How does a small antibody domain hold a patch of protein that is greasy and polar at once? The site here sets exposed aromatic rings and a proline beside small polar side chains, with one positive charge at the edge. A binder must cover the rings with nonpolar surface without stranding its own polar or charged groups.

The target is CusF, a bacterial copper and silver efflux protein. The binder is a nanobody, a single domain that makes contact mainly through three loops, CDR1 to CDR3. Everything below, structures and outcomes alike, is computed; no assay has tested any of it.

Target sequence: MKNTFVRFAAVAALSLAAITAQATVNTYQAHGSVVAVNAADQTITVKQDAVSELGWPARTFTYKANGSNVLNGIEAGQTVDVKFTSSNTFNANAHFVTPVSQ

Starting binder sequence: QVQLVESGGGLVQAGGSLRLSCAASGRTSGIYDIGWFRQAPGKEREFVAAIRWSGGKTYYADSVKGRFTISRDNAKNTVYLQMNSLKPEDTAVYYCAAVVVETSGGSSEFIEYWGQGTQVTVSS

The predicted pose of the binder on its target:
């Protein structure tokens, strides 16, 4: 499920050549509430639910934004989905932060 | 619930070596990952290295790979950072940090704990 919007497919119909999907570049998704946005540091702190694909229980976690536009329009108190990459439990880069209207 | 105490910092000439220690105490059974960050004057705190408590998988920042080695002593709840081939750019306060799984009422959460830091100064 977490891979679906990249995988495909419709896109892939073009065949992607590409398909040697060798190393999977995994993106993960977290859901939670924005605690703080720090524009100077380009970070966002989220009190988030568990991320089961990584074995992470719930946590309050600070992401480094991977690009200057990632945090545009995001404010403390919003509920968001965060799409991120991570190589360890201490670091993650947020690639997209999407408000969820609920 | 977890306390982290760093030691082993100091002054060393470029090209030299230091070993930092981080002793964990308190409710250490939930430690998931433990590692090192550093902060140089005027810069943001940055990741250096970490080790997964169970199984011992290690992680390094690109800037230290090949020069720094993280390890642990299971008997002492202590993590070490061996720093070789030190450069002036490695000068910073080094902080130990741990991510600990704490369970309450059937739910689990990661909680972060931080040490107070130890100064490493590399002279040219």
């Amino acid at each position: 499920m977490k891979n679906t919007f990249v995988r495909f497919a419709a896109v892939a119909a073009l065949s992607l050549a590409a398909i040697t999907a060798q190393a999977t570049v995994n993106t993960y998704q977290a859901h939670g509430s924005v605690v703080a946005v720090n524009a100077a540091d380009q970070t966002i702190t989220v009190k988030q639910d568990a991320v089961s694909e990584l074995g992470w229980p719930a946590r309050t976690f600070t992401y480094k934004a991977n690009g200057s536009n990632v945090l545009n329009g995001i404010e403390a108190g919003q509920t968001v989905d965060v799409k991120f990459t991570s190589s360890n439990t201490f670091n993650a880069n947020a690639h997209f932060v999407t408000p969820v209207s609920q | 619930q977890v306390q982290l105490v760093e030691s082993g910092g100091g002054l060393v000439q470029a090209g030299g070596s230091l070993r930092l220690s981080c002793a964990a105490s308190g409710r250490t059974s939930g430690i998931y990952d433990i590692g090192w960050f550093r902060q140089a004057p005027g810069k943001e705190r940055e990741f250096v290295a970490a080790i997964r408590w169970s199984g011992g998988k290690t992680y390094y920042a690109d800037s230290v790979k090949g020069r720094f080695t993280i390890s642990r002593d299971n008997a002492k709840n202590t993590v070490y950072l061996q720093m070789n081939s030190l450069k002036p750019e490695d000068t910073a306060v080094y902080y130990c940090a741990a991510v600990v799984v704490e369970t309450s009422g059937g739910s689990s959460e990661f909680i972060e704990y931080w040490g107070q830091g130890t100064q490493v100064t590399v002279s040219s």

Residue numbers simply count along each chain as shown, not by an antibody scheme. On the target, the site includes Trp56, Pro57, Arg59 and the loop from Ser87 to Asn91. In the starting binder, Phe110 of CDR3 lies against Trp56, Pro57, Arg59 and Thr89, while its backbone hydrogen-bonds to the backbone of Ala58. Tyr32 and Asp33 of CDR1 meet Thr89, and Glu112 forms a salt bridge with Arg59. This design is the first baseline.

What happens with lysine in place of Tyr59, valine in place of Ala97 and leucine in place of Phe110? In the baseline, Tyr59 of CDR2 packs against target Ser87 and Asn88, Ala97 of CDR3 only grazes Phe90, and Phe110 fills the Trp56 and Pro57 area.

Result: This candidate is predicted to weaken binding, and the baseline stays. The model finds no reliable placement for it. Two aromatic rings are lost together, which may matter, but the three edits cannot be separated.

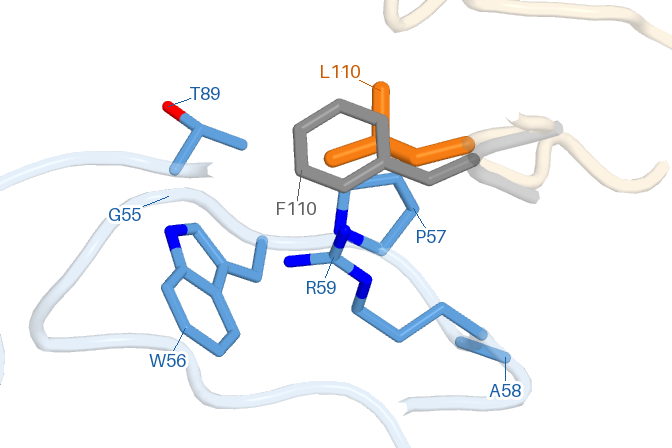
Close-up of leucine in place of Phe110, laid onto the earlier pose, with the old side chain gray, the new one orange and target residues Trp56, Pro57, Arg59 and Thr89 among those in blue. In every panel, a dashed line is a polar contact in that particular model; the discussion ignores those that don't recur across predictions.

Can alanine in place of Phe110 do the job alone? The edit keeps the backbone but removes the ring that lies on Trp56, Pro57, Arg59 and Thr89.

Result: Predicted binding is weaker, and the baseline is unchanged. No dependable pose emerges. Since this is the only edit, the loss belongs to it, probably because alanine is too small to cover the same surface.

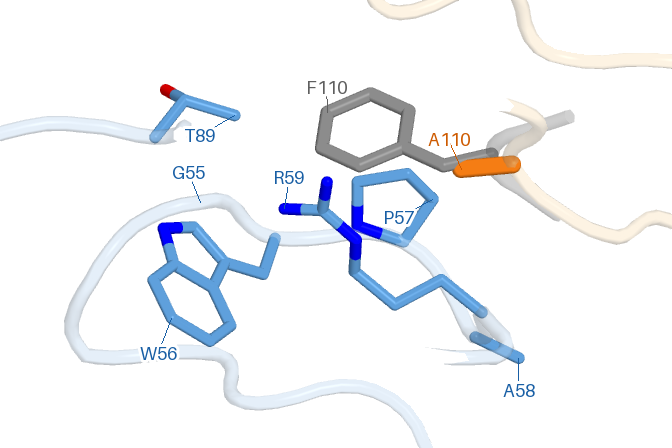
Close-up of alanine in place of Phe110, with target residues including Trp56, Pro57, Arg59 and Thr89.

What if isoleucine in place of Val99 joins leucine in place of Phe110? Val99, also in CDR3, packs on target Thr89 and Phe90, next to the surface that Phe110 covers.

Result: The modelled interaction gets weaker, so neither edit is kept. The interface cannot be placed with confidence, and the pair does not show which edit is responsible.

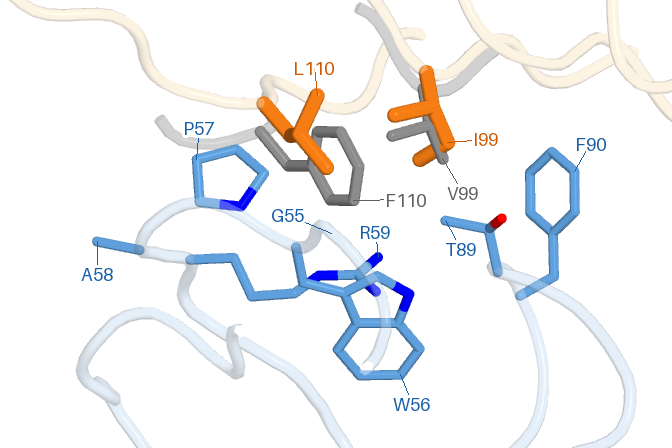
Close-up of leucine in place of Phe110 and isoleucine in place of Val99, laid onto the earlier pose, with target residues including Trp56, Pro57, Thr89 and Phe90.

How does the baseline take tyrosine in place of Arg52, serine in place of Tyr59 and valine in place of Ser108? Arg52 of CDR2 has slight contact with Thr89, Tyr59 packs on Ser87 and Asn88, and Ser108 of CDR3 sits at the margin of Pro57 and Ala58.

Result: This candidate is predicted to weaken binding and is set aside. Its pose is unreliable. Serine offers far less surface than tyrosine at position 59, a possible reason, though the other edits may contribute.

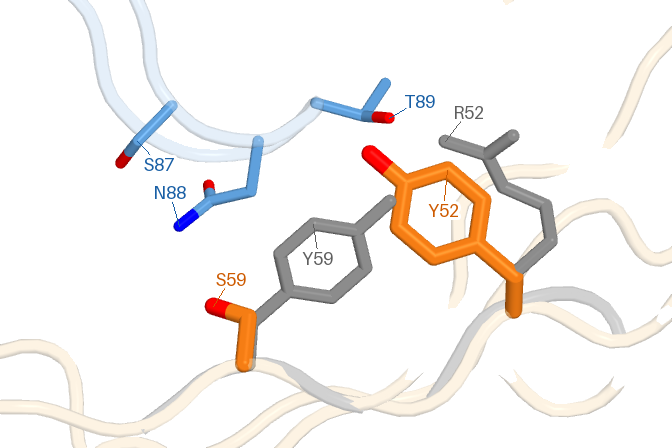
Close-up of tyrosine in place of Arg52 and serine in place of Tyr59, laid onto the earlier pose, with target residues Ser87, Asn88 and Thr89.

Does tyrosine in place of Gly35 change the picture when combined with alanine in place of Phe110? Gly35 of CDR1 has only a marginal contact with target Phe90; Phe110 has its broad contact around Trp56.

Result: Predicted binding is weaker, and the baseline holds. The model again gives no trustworthy pose. Alanine at 110 is already unfavorable alone, so this pair says little about tyrosine at 35.

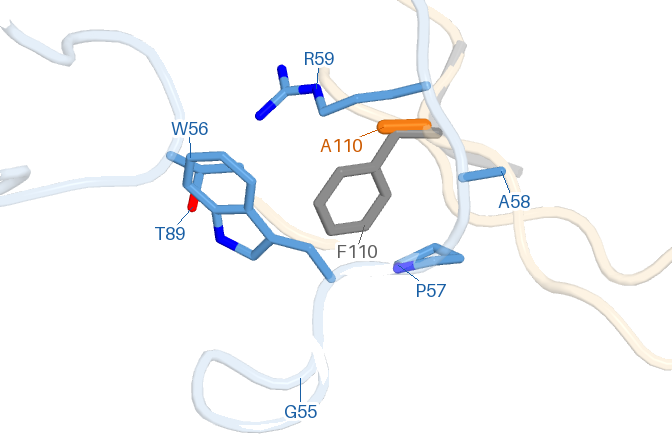
Close-up of alanine in place of Phe110, laid onto the earlier pose, with target residues including Trp56, Pro57, Arg59 and Thr89.

Is the hydroxyl of Tyr59 needed? Phenylalanine in place of Tyr59 removes it but keeps the ring, which rests on Ser87 and Asn88.

Result: Predicted binding is essentially unchanged, and the baseline remains. The pose shifts: Phe59 now only brushes Ser87, while Ala97 packs on Phe90 and Phe47 of the binder's framework leaves it. These gains and losses may roughly cancel.

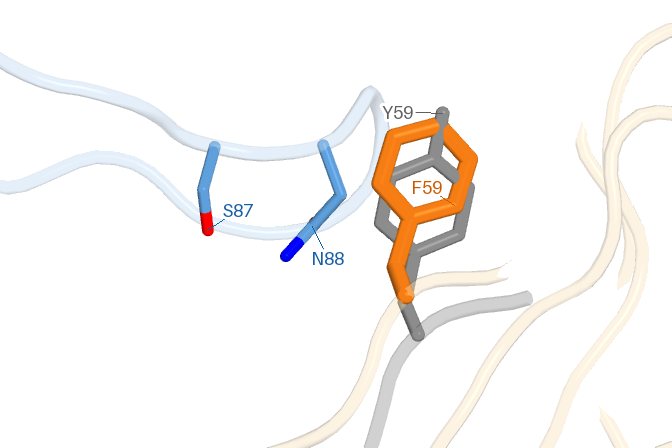
Close-up of phenylalanine in place of Tyr59, with target residues Ser87 and Asn88.

What do leucine in place of Gly35, glycine in place of Ser108 and proline in place of Glu109 do together? Gly35 lies at the fringe of Phe90, Ser108 lies near Pro57 and Ala58, and Glu109 packs on Ala58.

Result: The modelled interaction gets weaker, and the baseline is retained. No confident arrangement is found. Glycine loosens a backbone and proline stiffens it, so CDR3 may lose its shape, but leucine could also be at fault.

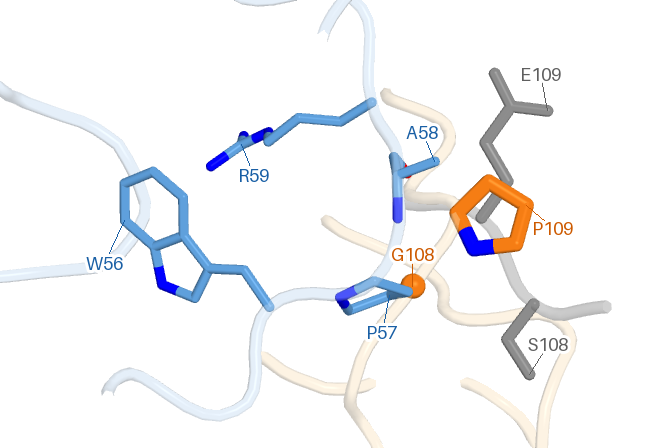
Close-up of proline in place of Glu109 and glycine in place of Ser108, laid onto the earlier pose, with target residues Trp56, Pro57, Ala58 and Arg59.

Can leucine in place of Phe110 serve as the only edit? It stays nonpolar but gives up the aromatic ring over Trp56, Pro57, Arg59 and Thr89.

Result: This candidate is predicted to weaken binding, and Phe110 stays. The pose is not dependable. Here the edit stands alone, so the loss is its own; greasiness without the flat ring is probably not enough.

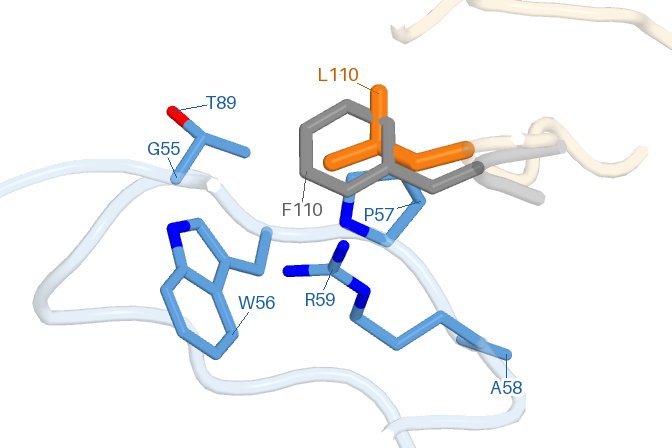
Close-up of leucine in place of Phe110, laid onto the earlier pose, with target residues including Trp56, Pro57, Arg59 and Thr89.

Will larger rings help, with tryptophan in place of Gly35 and phenylalanine in place of Ser108? The old residues make only light contact, Gly35 with Phe90 and Ser108 with Pro57 and Ala58.

Result: Predicted binding is weaker, and the baseline stands. The model cannot settle the complex. Both edits add much bulk, which may crowd the interface, though their effects are not separated.

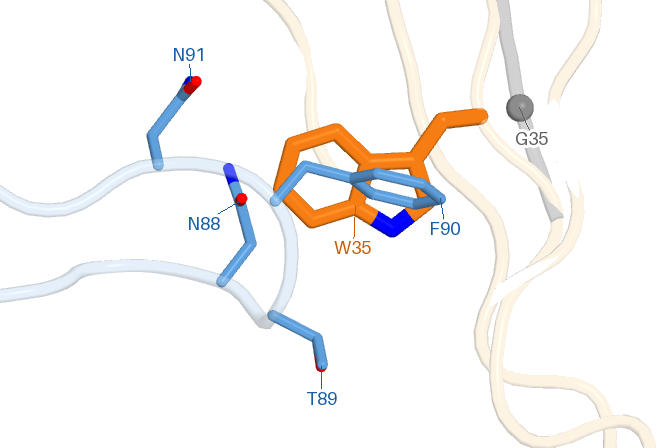
Close-up of tryptophan in place of Gly35, laid onto the earlier pose, with target residues Asn88, Thr89, Phe90 and Asn91.

What follows from phenylalanine in place of Tyr32 and aspartate in place of Glu109? Tyr32 packs on Thr89, and Glu109 packs on Ala58.

Result: The modelled interaction gets weaker, and neither edit is carried forward. There is no reliable pose. Aspartate keeps the charge but is shorter, so it may reach Ala58 less well; the pair leaves the cause open.

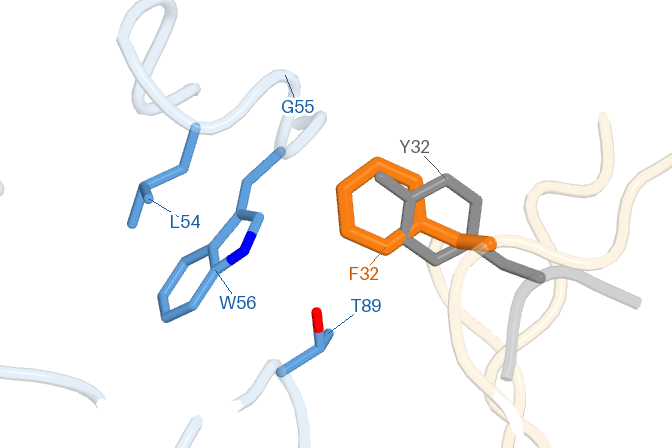
Close-up of phenylalanine in place of Tyr32, with target residues Leu54, Gly55, Trp56 and Thr89.

How does threonine in place of Asp33 fare alongside phenylalanine in place of Tyr59? Asp33 hydrogen-bonds to Thr89 and packs on Thr89 and Phe90; Tyr59 packs on Ser87 and Asn88.

Result: This candidate is predicted to strengthen binding by a large margin, and both edits enter the new baseline. Thr33 and Phe59 keep the listed contacts. The pose shifts, with Tyr32 now reaching Trp56 and the backbone of Leu54. Threonine may help by keeping the hydrogen bond without a buried charge, but it has not been tested apart from Phe59.

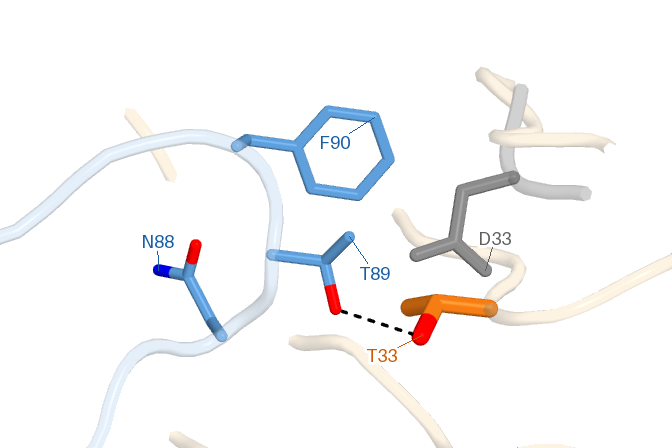
Close-up of threonine in place of Asp33, with target residues Asn88, Thr89 and Phe90.

Can the new baseline take phenylalanine in place of Tyr32, methionine in place of Ile34 and proline in place of Ser108? Tyr32 hydrogen-bonds to the backbone of Leu54 and packs on Trp56 and Thr89, Ile34 has no steady target contact, and Ser108 packs on Pro57.

Result: Predicted binding is stronger, and all three edits join the baseline. Phe32 gives up the hydrogen bond but adds Gly55 to its packing, Met34 just reaches Phe90, and Pro108 stays on Pro57. More nonpolar surface may explain the gain, which belongs to the set.

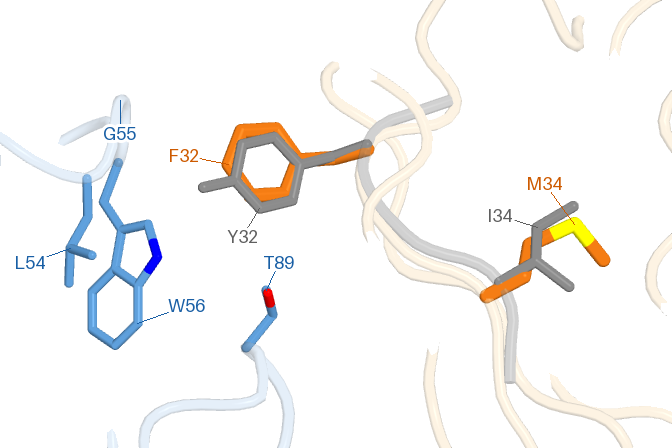
Close-up of phenylalanine in place of Tyr32 and methionine in place of Ile34, with target residues Leu54, Gly55, Trp56 and Thr89.

What does isoleucine in place of Val99 do as a single edit? Val99 packs on Thr89 and Phe90.

Result: The modelled interaction gets stronger, and Ile99 becomes part of the baseline. It touches the same two residues. The likely benefit is one extra carbon of nonpolar surface.

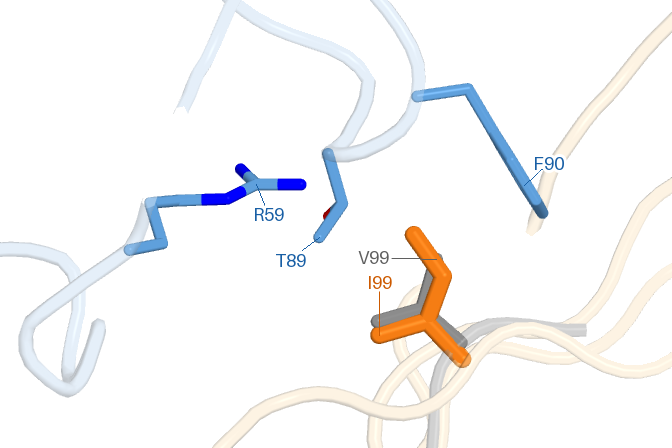
Close-up of isoleucine in place of Val99, with target residues Arg59, Thr89 and Phe90.

What if tyrosine in place of Phe32, tyrosine in place of Phe59 and phenylalanine in place of Pro108 arrive together? Phe32 packs on Gly55, Trp56 and Thr89, Phe59 on Ser87 and Asn88, and Pro108 on Pro57.

Result: Predicted binding is far weaker, and the baseline stays. Confidence in the pose is lost. Phenylalanine is bulkier than proline and may not fit at 108, but the two tyrosines are not ruled out.

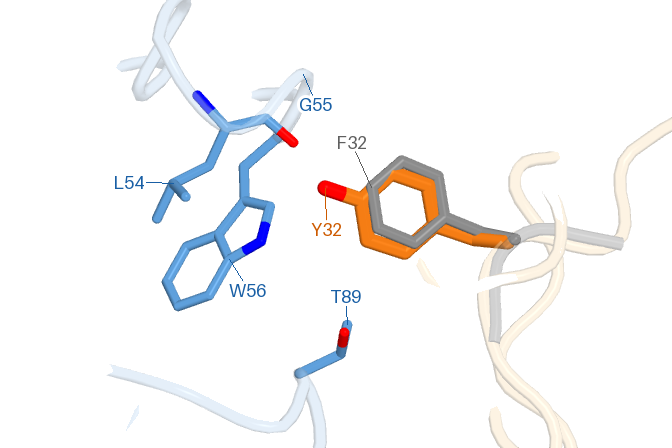
Close-up of tyrosine in place of Phe32, laid onto the earlier pose, with target residues Leu54, Gly55, Trp56 and Thr89.

How do tyrosine in place of Phe59, valine in place of Ile99 and methionine in place of Phe110 behave as a set? Phe59 packs on Ser87 and Asn88, Ile99 on Thr89 and Phe90, and Phe110 on Trp56, Pro57, Arg59 and Thr89.

Result: This candidate is predicted to weaken binding greatly, so the baseline holds. Yet most contacts survive: Tyr59 loses Ser87, Met110 loses Thr89, and Val99 keeps both partners. The contacts alone do not account for so large a drop.

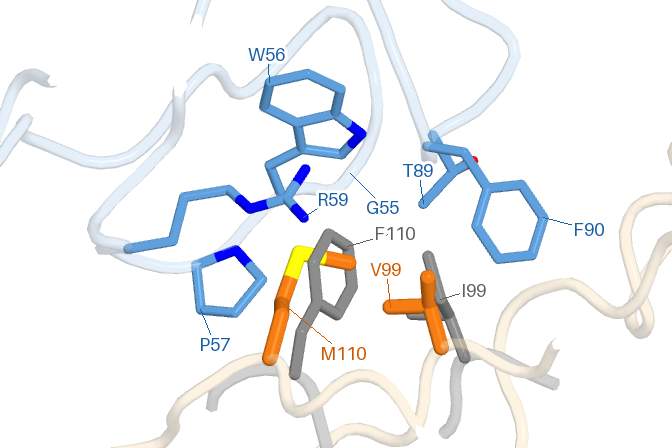
Close-up of methionine in place of Phe110 and valine in place of Ile99, with target residues including Trp56, Pro57, Thr89 and Phe90.

Is there room for phenylalanine in place of Gly35, with glutamine in place of Phe59? Gly35 barely meets Phe90, while Phe59 covers Ser87 and Asn88.

Result: The modelled interaction gets much weaker, and both edits are dropped. The complex has no dependable pose. Glutamine is polar and lacks a ring, which may cost packing, but the bulk added at 35 is an equally open explanation.

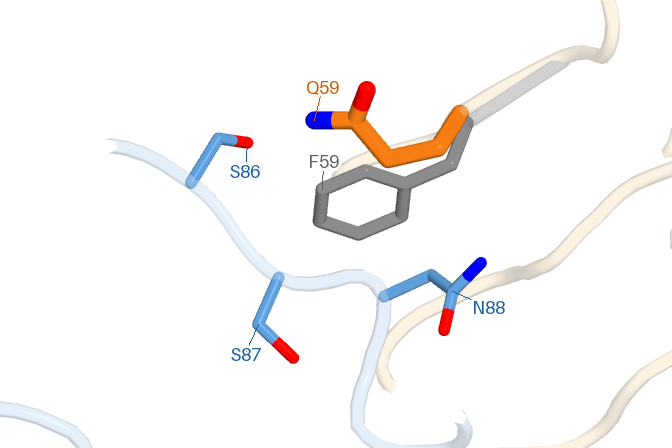
Close-up of glutamine in place of Phe59, laid onto the earlier pose, with target residues Ser86, Ser87 and Asn88.

Does tyrosine in place of Phe32 matter when nothing else changes? Phe32 packs on Gly55, Trp56 and Thr89.

Result: Predicted binding stays about level, and the baseline keeps Phe32. Tyr32 hydrogen-bonds to Trp56 and the backbone of Leu54 but no longer packs on Gly55. The added polar contacts may be offset by the cost of burying a hydroxyl.

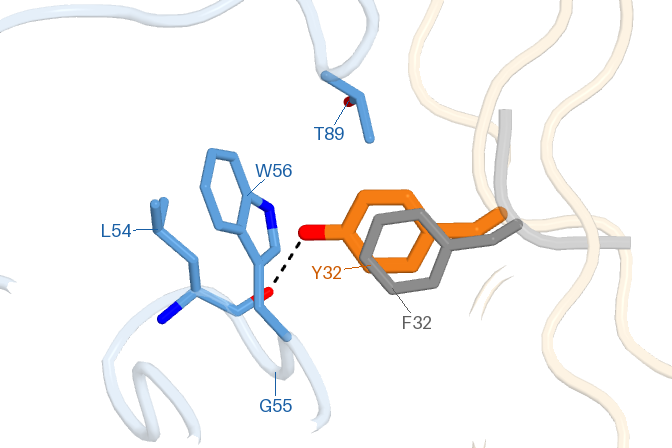
Close-up of tyrosine in place of Phe32, with target residues Leu54, Gly55, Trp56 and Thr89.

And what if tyrosine in place of Phe32 comes with threonine in place of Ala50 and isoleucine in place of Phe110? Phe32 and Phe110 both pack on Trp56 and Thr89, and Ala50 of CDR2 packs on Phe90.

Result: Predicted binding is far weaker, and the baseline is unchanged. No pose can be trusted. Tyrosine at 32 is neutral alone, so suspicion falls on the other two edits; isoleucine lacks the ring of Phe110, though threonine at 50 may also hurt.

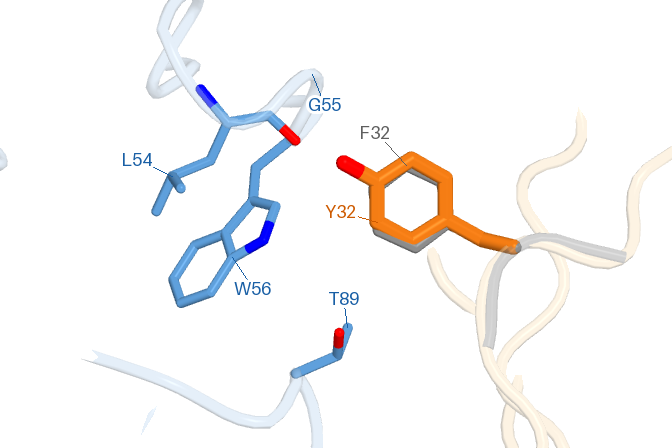
Close-up of tyrosine in place of Phe32, laid onto the earlier pose, with target residues Leu54, Gly55, Trp56 and Thr89.

The best design overall is therefore the baseline reached with Ile99. It carries Phe32, Thr33, Met34, Phe59, Ile99 and Pro108, and its predicted binding is far stronger than that of the starting design.

Best binder sequence: QVQLVESGGGLVQAGGSLRLSCAASGRTSGIFTMGWFRQAPGKEREFVAAIRWSGGKTFYADSVKGRFTISRDNAKNTVYLQMNSLKPEDTAVYYCAAIVVETSGGSPEFIEYWGQGTQVTVSS

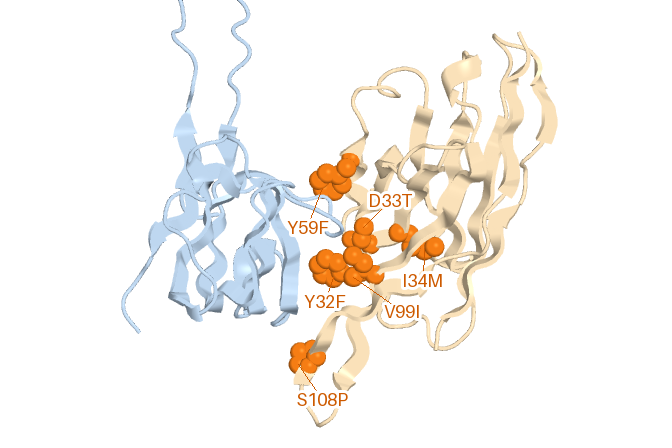
The whole final complex, with the target pale blue, the binder pale orange and the side chains that differ from the start shown as orange spheres.

What does this target want from a binder? The predictions most clearly favor phenylalanine at 110, over Trp56, Pro57, Arg59 and Thr89. Alanine and leucine each weaken predicted binding alone, and methionine and isoleucine appear only in sets that fare much worse.

Around Thr89 and Phe90, they favor isoleucine at 99, a gain shown by a single edit, and probably a small, neutral hydrogen-bonding residue such as threonine at 33. An aromatic ring suits position 32, where phenylalanine and tyrosine score alike in the later design. Position 59 also seems to want a ring against Ser87 and Asn88: phenylalanine and tyrosine are equal in the starting design, while lysine, serine and glutamine occur only in losing sets.

Proline at 108 and methionine at 34 belong to a winning set, but neither is proven alone. The predictions advise caution with bulk at Gly35, with changes at Glu109 and with threonine at Ala50, though each was tried only in company. The safest reading is to keep the rings, fill the Phe90 side with modest nonpolar groups, and avoid adding bulk where contact is already slight.